Sequence changes in a minibinder against UPF0102 protein HY568_06310

The target was the bacterial UPF0102 protein HY568_06310.

Target sequence: MWRERAARCGERIAEEFLTLRGCDIVDRNVRVGRGEIDLVARDQGQVVFVEVKFRTAGGRGTALDAVTFRKREDVGRAAAGYLARRGLCDRPVRFDVIGITWRADGSELLVQHVPNAYAGGRSQFF

Starting binder: STFRIRVDDGEVEDGELSDAFMKHLLKVLKEFIQELKEDKKKKKKKKKKKKKKKKKKKDEEEEDEIFRQLKRFYRRLKRMIRR

Structure prediction before any mutation:
């Protein structure tokens, strides 16, 4: 329950952040095969696949510390399937990460947006 | 890019876009806090039906502390925005 509530809270923060920066949110919680995509957005014709991390942290760590190598592969496959099913394979694509870190002492909320976080994002597709 | 909100010293990046974001953040946090209150109420009812190990009791104490700090952050953020 805490984990589900926190994940949804993080996604809502990320949606608003992206919307205020000019993106349209077009899909949420997309599952294709083993992969899951938290948000799909459109940024001026570019399809943006977004991973959202929401963490409480007691130290100097951030939500971005949790990104793993194998999850990137699963996300890439899910993105490819998403694009194929919607006939969007010729659209420009990028992968973003939004890390939302809340300090456990209640002092700070940190939102980190890493556009094109999988630089050479094709690495998800090899 | 990084967007940081420190309620102890009122530091916010991004000027006027930050104001719009901050208002929506308050709404999101208020709803999150309300959801956690309802979940805590449900857990209290279920707890009558079963006994749990010390580990589960410790986890509840940590969740309670996090919840108190979340409410503190929310109240301080609301004051900082002056709405």
């Amino acid at each position: 329950m805490w984990r589900e509530r926190a994940a949804r809270c993080g996604e809502r923060i990320a949606e608003e952040f992206l919307t205020l920066r000019g993106c349209d949110i077009v899909d949420r919680n997309v599952r294709v095969g083993r992969g899951e995509i938290d948000l799909v957005a459109r940024d001026q014709g570019q399809v943006v696949f977004v991973e959202v991390k929401f963490r409480t942290a007691g130290g100097r760590g951030t939500a971005l510390d949790a990104v793993t190598f194998r999850k990137r592969e699963d996300v890439g496959r899910a993105a490819a399937g998403y694009l194929a099913r919607r006939g969007l394979c010729d659209r420009p694509v990028r992968f973003d990460v939004i890390g939302i870190t809340w300090r456990a002492d209640g002092s700070e909320l940190l939102v980190q947006h890493v556009p094109n976080a999988y630089a050479g994002g094709r690495s998800q597709f090899f | 890019s990084t967007f940081r909100i420190r309620v102890d010293d009122g530091e916010v990046e991004d000027g006027e876009l930050s104001d719009a974001f901050m208002k929506h953040l308050l709404k999101v946090l208020k709803e999150f806090i309300q959801e956690l209150k309802e979940d805590k109420k449900k857990k209290k009812k279920k707890k009558k039906k079963k006994k749990k190990k010390k580990k589960k009791k410790k986890d509840e104490e940590e969740e309670d502390e996090i919840f108190r700090q979340l409410k503190r952050f929310y109240r301080r953020l609301k004051r900082m925005i002056r709405r």

All structures and binding effects described here come from calculation rather than experiment.

The first mutant, D8I/D59M/R79E, was predicted to bind worse than the starting design, the initial incumbent. Binder D8 had rested against target S107, whereas I8 lay beside target L110 and Q112 and made backbone hydrogen bonds to V111 and H113. The binder strand had apparently slid along the target strand, costing S1, T2 and F3 their contacts there. M59 only grazed target R3, and position 79 stayed clear of the interface.

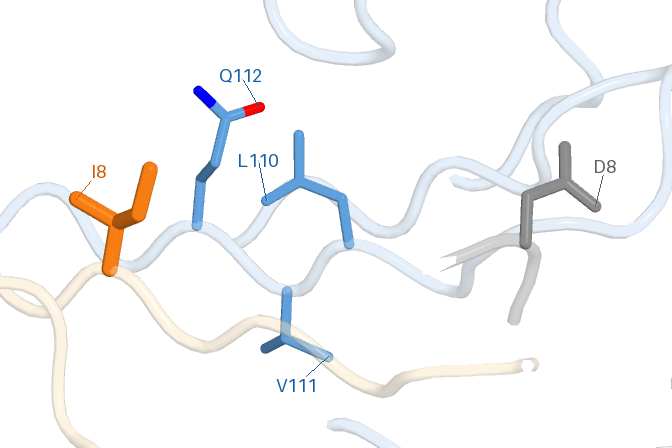
D8I beside target L110, V111 and Q112, with the old binder laid onto the new pose, the old side chain gray, the new one orange and target residues blue. In every panel, a dashed line is a polar contact in that particular model; some don't hold up in repeat predictions, and the text doesn't count them.

The calculation favored I5F/I66V, which became the incumbent. In the binder strand, F5 kept the backbone hydrogen bond to target L109, and in the second helix V66 touched target W2 and W102 as isoleucine had. Elsewhere, binder F3 reached target F17, while binder F32 lost target W2. Both changed positions kept their partners, so the contacts did not explain the gain.

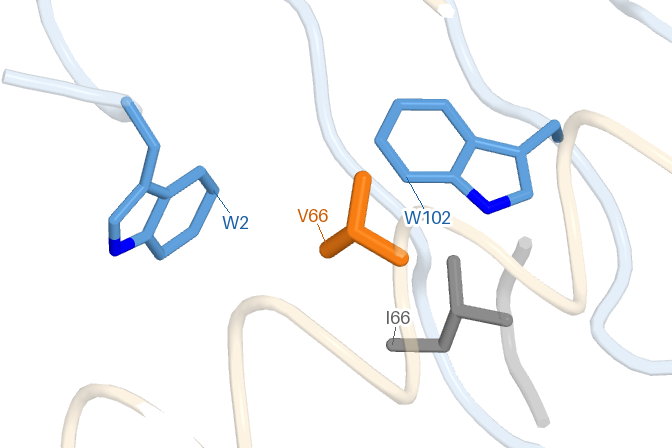
I66V with target W2 and W102.

E31D/F32L/Q69E was strongly disfavored by the calculation. In the binder's first helix, D31 retained the salt bridge to target R12, and L32 still met target R5, A6 and C9, though leucine offers less surface than phenylalanine. In the second helix, E69 kept a hydrogen bond to target T56 but lost W102. Either the smaller side chain at 32 or that lost contact could have contributed.

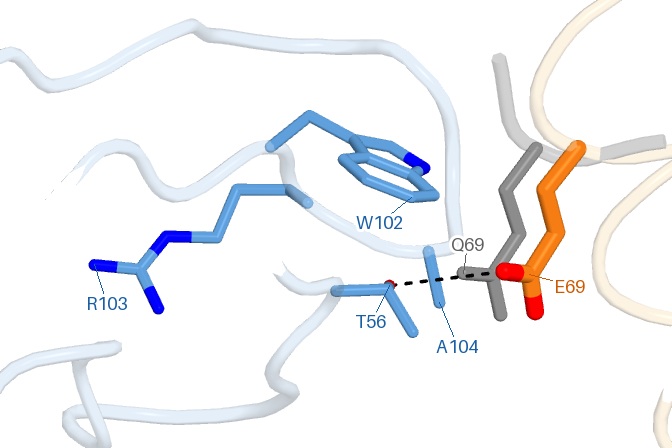
Q69E with target T56, W102, R103 and A104.

The mutant V28A/F32L was predicted to bind far worse, and no reliable complex emerged. Binder V28 had covered target C9 and R12, one helical turn from where F32 covered R5, A6 and C9. Shrinking both probably left too little nonpolar surface against the target helix.

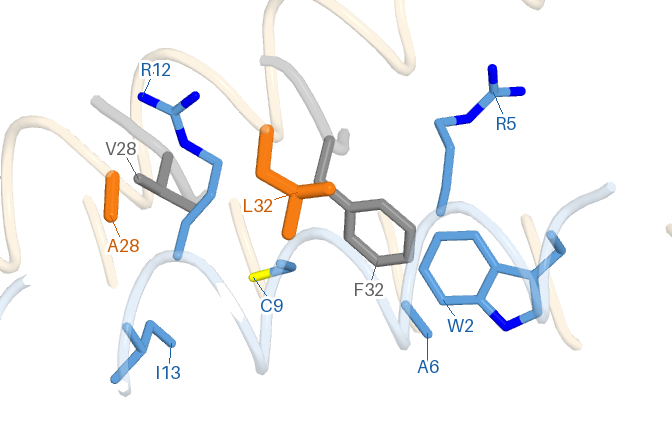
V28A and F32L with target W2, R5, A6, C9, R12 and I13.

R4S/F5D/E35H was predicted to be very harmful and also left the binder's placement uncertain. The changes removed the charges behind the salt bridges from binder R4 to target E108 and from binder E35 to target R5. They also put aspartate, a poor strand former, where the binder backbone paired with target L109. Any of these might have undermined the interface.

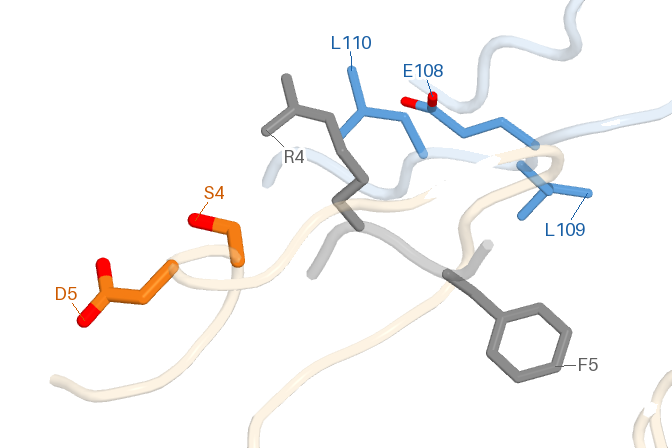
R4S and F5D near target E108, L109 and L110, with the mutant laid onto the earlier design's pose.

The calculation disfavored E31A/D59R/E63F. Binder A31 gave up the salt bridge to target R12. Binder D59 had hydrogen-bonded to target W2 and paired with R3, whereas R59 brought a like charge close to that arginine. F63 touched target W2 just as glutamate had. Removing acids from opposite a basic helix was a plausible cause.

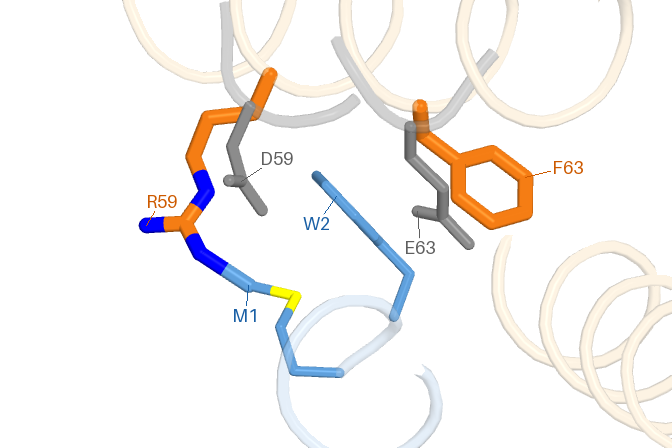
D59R and E63F near target M1 and W2, with the old binder laid onto the new pose.

H24F/F73V/R76N was predicted to bind better and was carried forward. Binder F24 exchanged histidine's hydrogen bond to the target R12 backbone for packing against R12, and remained against E16. The smaller V73 kept target G106 and L109, released E108 and gained W102. N76 hydrogen-bonded to the backbone of target G106 rather than D105. The binder strand also changed register, bringing F3 against target G106, S107 and E108, and D8 alongside V111 and H113. Valine may have made room for F3, although no change was tested alone.

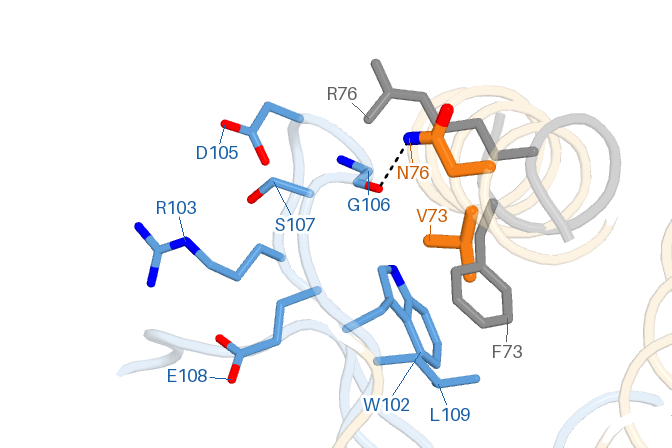
F73V and R76N with target W102, R103 and D105 through L109.

Against this incumbent, L17V/F32Y/L70I was predicted to bind much worse. Binder Y32 kept target R5, A6 and C9 but touched W102 instead of F54, and I70 also lost F54. Binder position 17 lost only a marginal contact with target R21. The added hydroxyl and the altered branching may have spoiled the nonpolar fit around target F54.

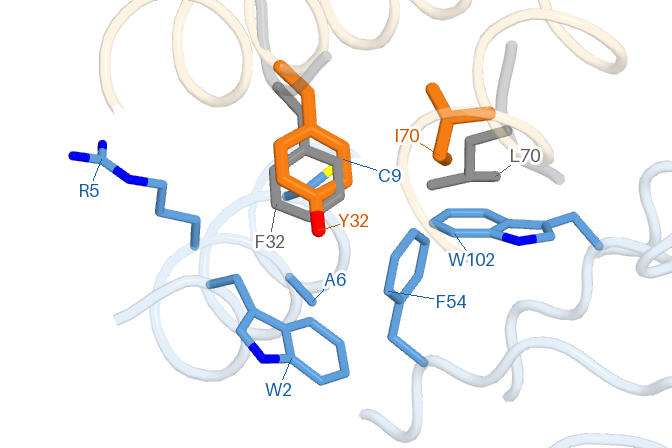
F32Y and L70I with target W2, R5, A6, C9, F54 and W102.

R72K/V73I was predicted to be harmless but no improvement, so the incumbent stayed. Binder K72 lost arginine's hydrogen bond to the target A104 backbone while remaining against D105, and I73 had the same partners as valine. Binder F3 left target G106, S107 and E108 and returned to V111, suggesting that the strand could adopt either register.

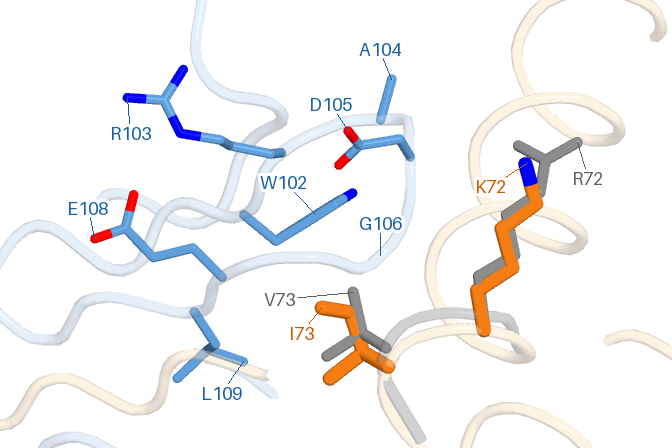
R72K and V73I with target W102 through G106, E108 and L109.

The calculation strongly disfavored F5Y/L25Y/D39L. Binder L25 had touched target I13, whereas Y25 also reached L109 and W102, hydrogen-bonding to the latter. L39 traded a salt bridge with target R5 for contact with M1 and W2, and Y5 met target L109 through a backbone hydrogen bond rather than packing. The binder shifted on the target, so the added contacts may have reflected crowding.

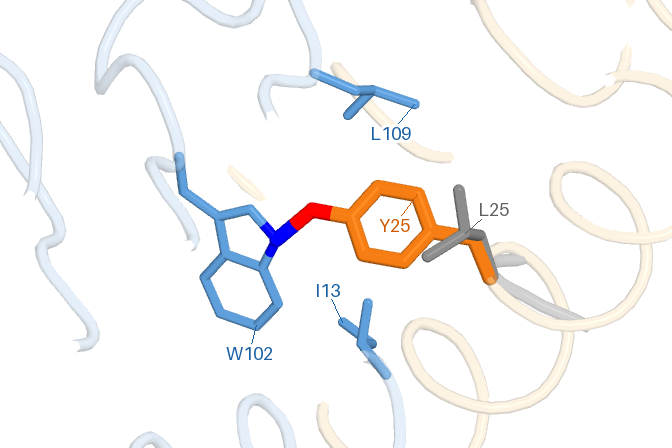
L25Y with target I13, W102 and L109.

F24M/F32H/E63S was predicted to be harmful. Binder M24 kept target E16 but lost R12, the more polar H32 lost target F54, and S63 still touched target W2. The result was consistent with a preference for nonpolar rings along the binder's first helix.

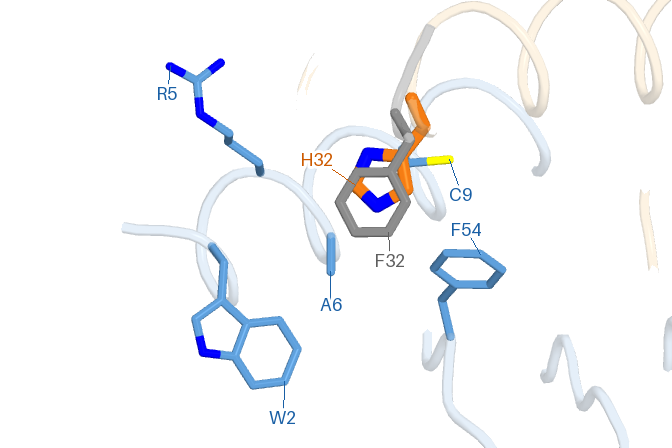
F32H with target W2, R5, A6, C9 and F54.

For V7W/D8N/F21H, predicted binding was worse. Binder F21 had spanned target I13, E16, F17, L20 and V111. H21 hydrogen-bonded to E16 and still touched L20, but abandoned the rest of this largely nonpolar patch. Binder W7 spread from target F17 onto L20, R21 and V111, while N8 lost target Q112 and H113. The tryptophan's wider reach apparently did not offset the losses.

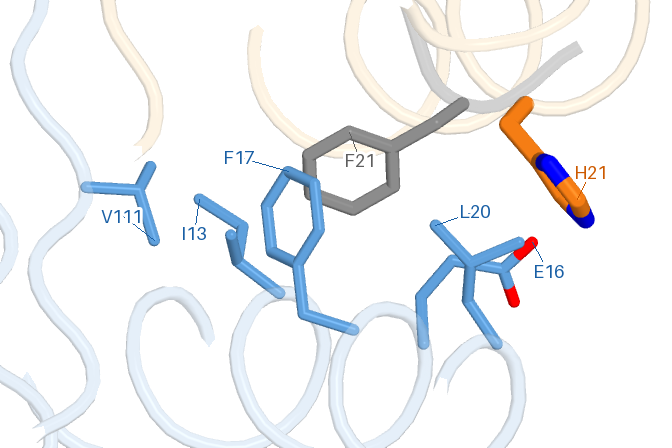
F21H with target I13, E16, F17, L20 and V111.

F24L/E62R/L70E was heavily disfavored by the calculation, which could not place the binder with confidence. The changes removed the ring lying against target R12 and E16, reversed the charge that had paired with target R3, and put a carboxylate where leucine had met target F54 and W102. Charge repulsion and the cost of burying an acid were both plausible causes.

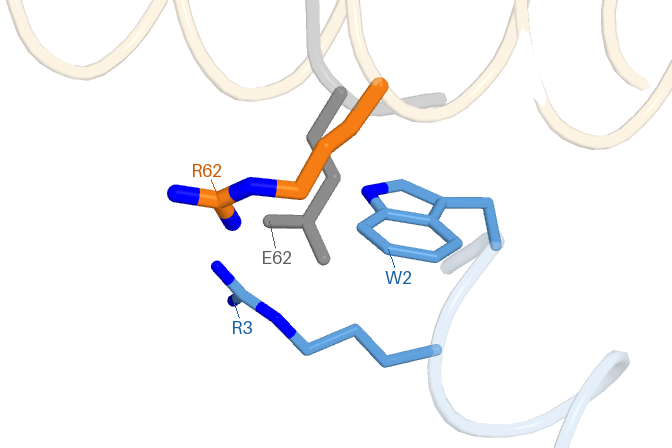
E62R with target W2 and R3.

D8I/D19K/R72K was predicted to be helpful and became the incumbent. Binder I8 preserved the backbone hydrogen bonds to target V111 and H113 and the contact with Q112, and added L110. Binder G10 gained a backbone bond to target H113 and binder D14 a salt bridge to target R21, although binder R4 lost its salt bridge to target E108. K19 made no lasting contact, and K72 only brushed the target loop from A104 to G106. Isoleucine suits a strand and a leucine neighbor, making it a plausible contributor. However, D8I had also appeared in the disfavored first mutant, so any benefit may have depended on the accompanying changes or the established register.

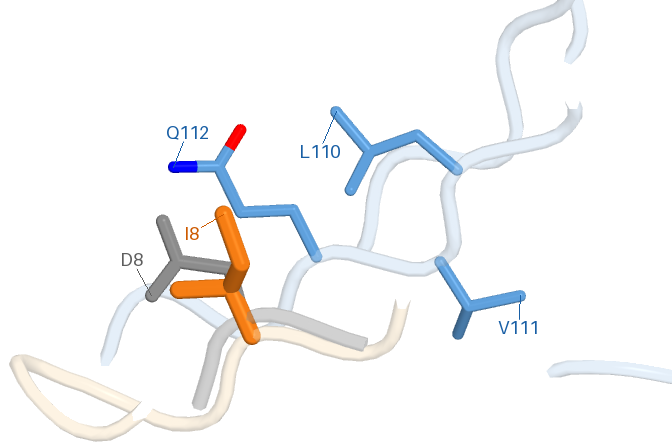
D8I with target L110, V111 and Q112.

The mutant F5W/L25F/E63I was predicted to bind worse. Binder W5 and I63 kept target L109 and W2, respectively, while F25 extended beyond target I13 to I100, L109 and V111. Meanwhile, binder E35 lost its salt bridge to target R5 and D59 its hydrogen bond to target W2. As with tyrosine, a ring at 25 may have been too bulky to leave the surrounding contacts undisturbed.

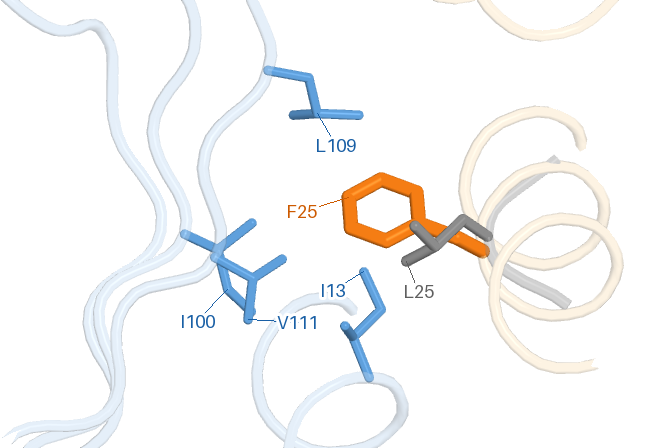
L25F with target I13, I100, L109 and V111.

The calculation disfavored R6N/V66L. Binder R6 had formed a salt bridge with target E108 and backbone hydrogen bonds with L109 and V111, whereas N6 made only a hydrogen bond to E108. L66 kept target W2 and W102, but binder F32 lost target F54. Weaker strand pairing was a likely explanation, though the larger leucine may also have mattered.

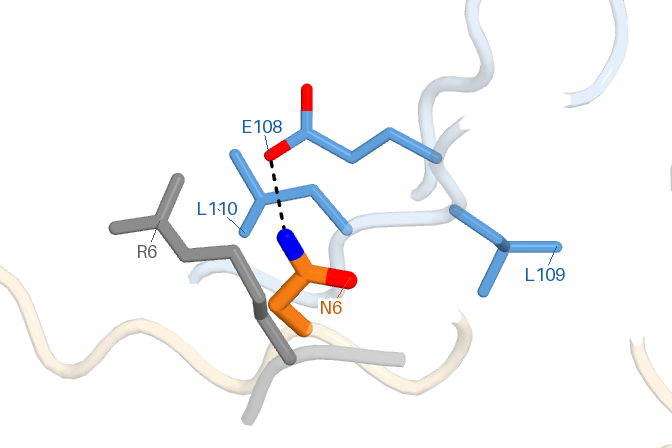
R6N with target E108, L109 and L110.

G15P/Q69E was predicted to leave binding about the same and was not kept. Binder loop position 15 had no stable target contact before or after. E69 hydrogen-bonded to target T56 and W102 as glutamine had, and stayed against A104, though it no longer packed against W102. This tolerance suggested that Q69E alone had not caused the large predicted loss with E31D/F32L/Q69E.

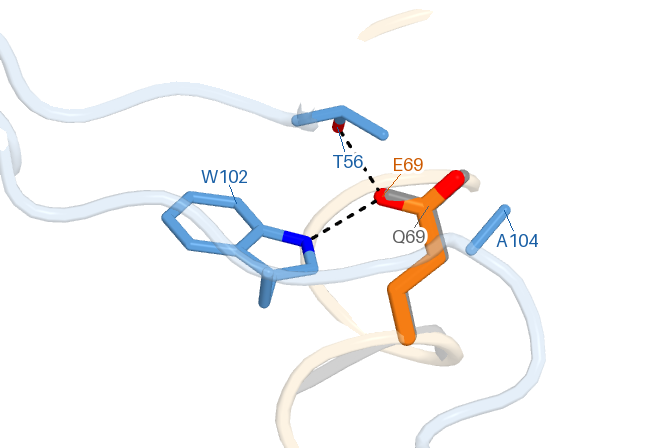
Q69E with target T56, W102 and A104.

R6H/G10A/F21A was predicted to be severely harmful. Binder H6 maintained the backbone pairing but not the salt bridge to target E108, and A10 lost the backbone bond to target H113. Binder A21 scarcely reached target L20 and left I13, E16, F17 and V111 altogether. Uncovering that patch probably mattered, in line with the result for the mutant containing F21H.

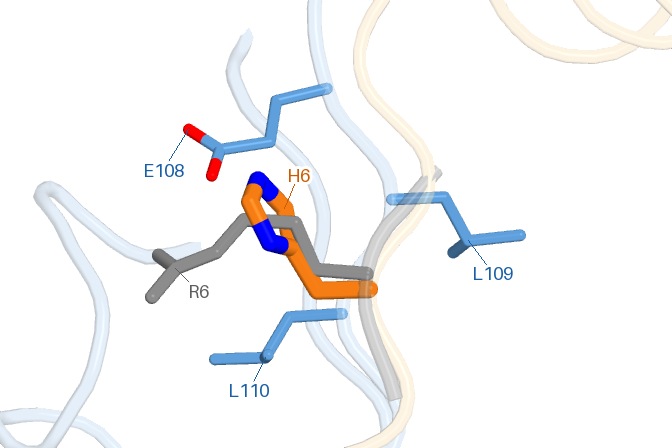
R6H with target E108, L109 and L110.

Predicted binding was far worse for V28Y/E63N/Q69I. Binder Y28 added target R12 to valine's contacts with C9 and I13, and N63 stayed against target W2. I69 touched target T56 and A104, but its side chain could not make the hydrogen bonds to T56 and W102. Lost polar pairing and excess bulk at 28 were both possible causes.

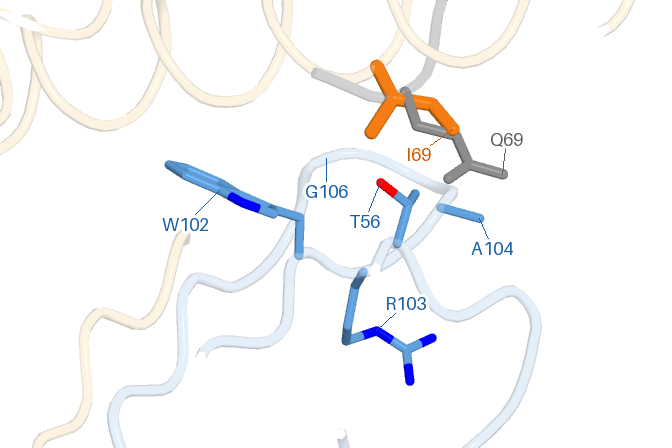
Q69I with target T56, W102, R103, A104 and G106.

The best design overall carried I5F, D8I, D19K, H24F, I66V, R72K, F73V and R76N. It was predicted to bind far better than the starting design, with a confidently modelled interface.

Final binder: STFRFRVIDGEVEDGELSKAFMKFLLKVLKEFIQELKEDKKKKKKKKKKKKKKKKKKKDEEEEDEVFRQLKKVYRNLKRMIRR

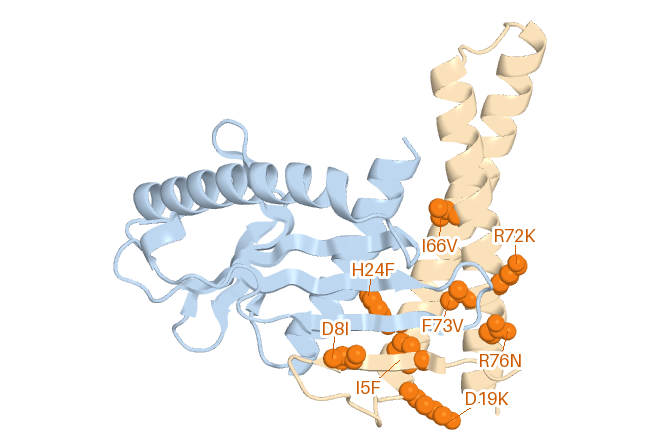
The whole final complex, with the target pale blue, the binder pale orange and side chains that differ from the start as orange spheres.

Because every mutant combined changes, the preferences at single positions remained inferences. The predictions favored a binder strand paired with target S107 through H113, with arginine at 6 facing target E108 and isoleucine at 8 beside target L110. On the binder's first helix, they favored phenylalanines at 21, 24 and 32 covering the target helix, with medium-sized aliphatic residues at 25 and 28. On the second, they favored valines at 66 and 73 and leucine at 70 around target W102, together with a hydrogen-bonding glutamine or glutamate at 69. Acids at binder positions 31, 35, 39, 59 and 62 complemented target R3, R5 and R12.

The calculation disfavored mutants that shrank binder F21 or F32 or made them more polar, put rings at 25 or 28, replaced R6, or buried a charge at 70. It also disfavored those that removed the complementary acids or set arginine opposite target R3. Touching more target residues was not enough to improve predicted binding.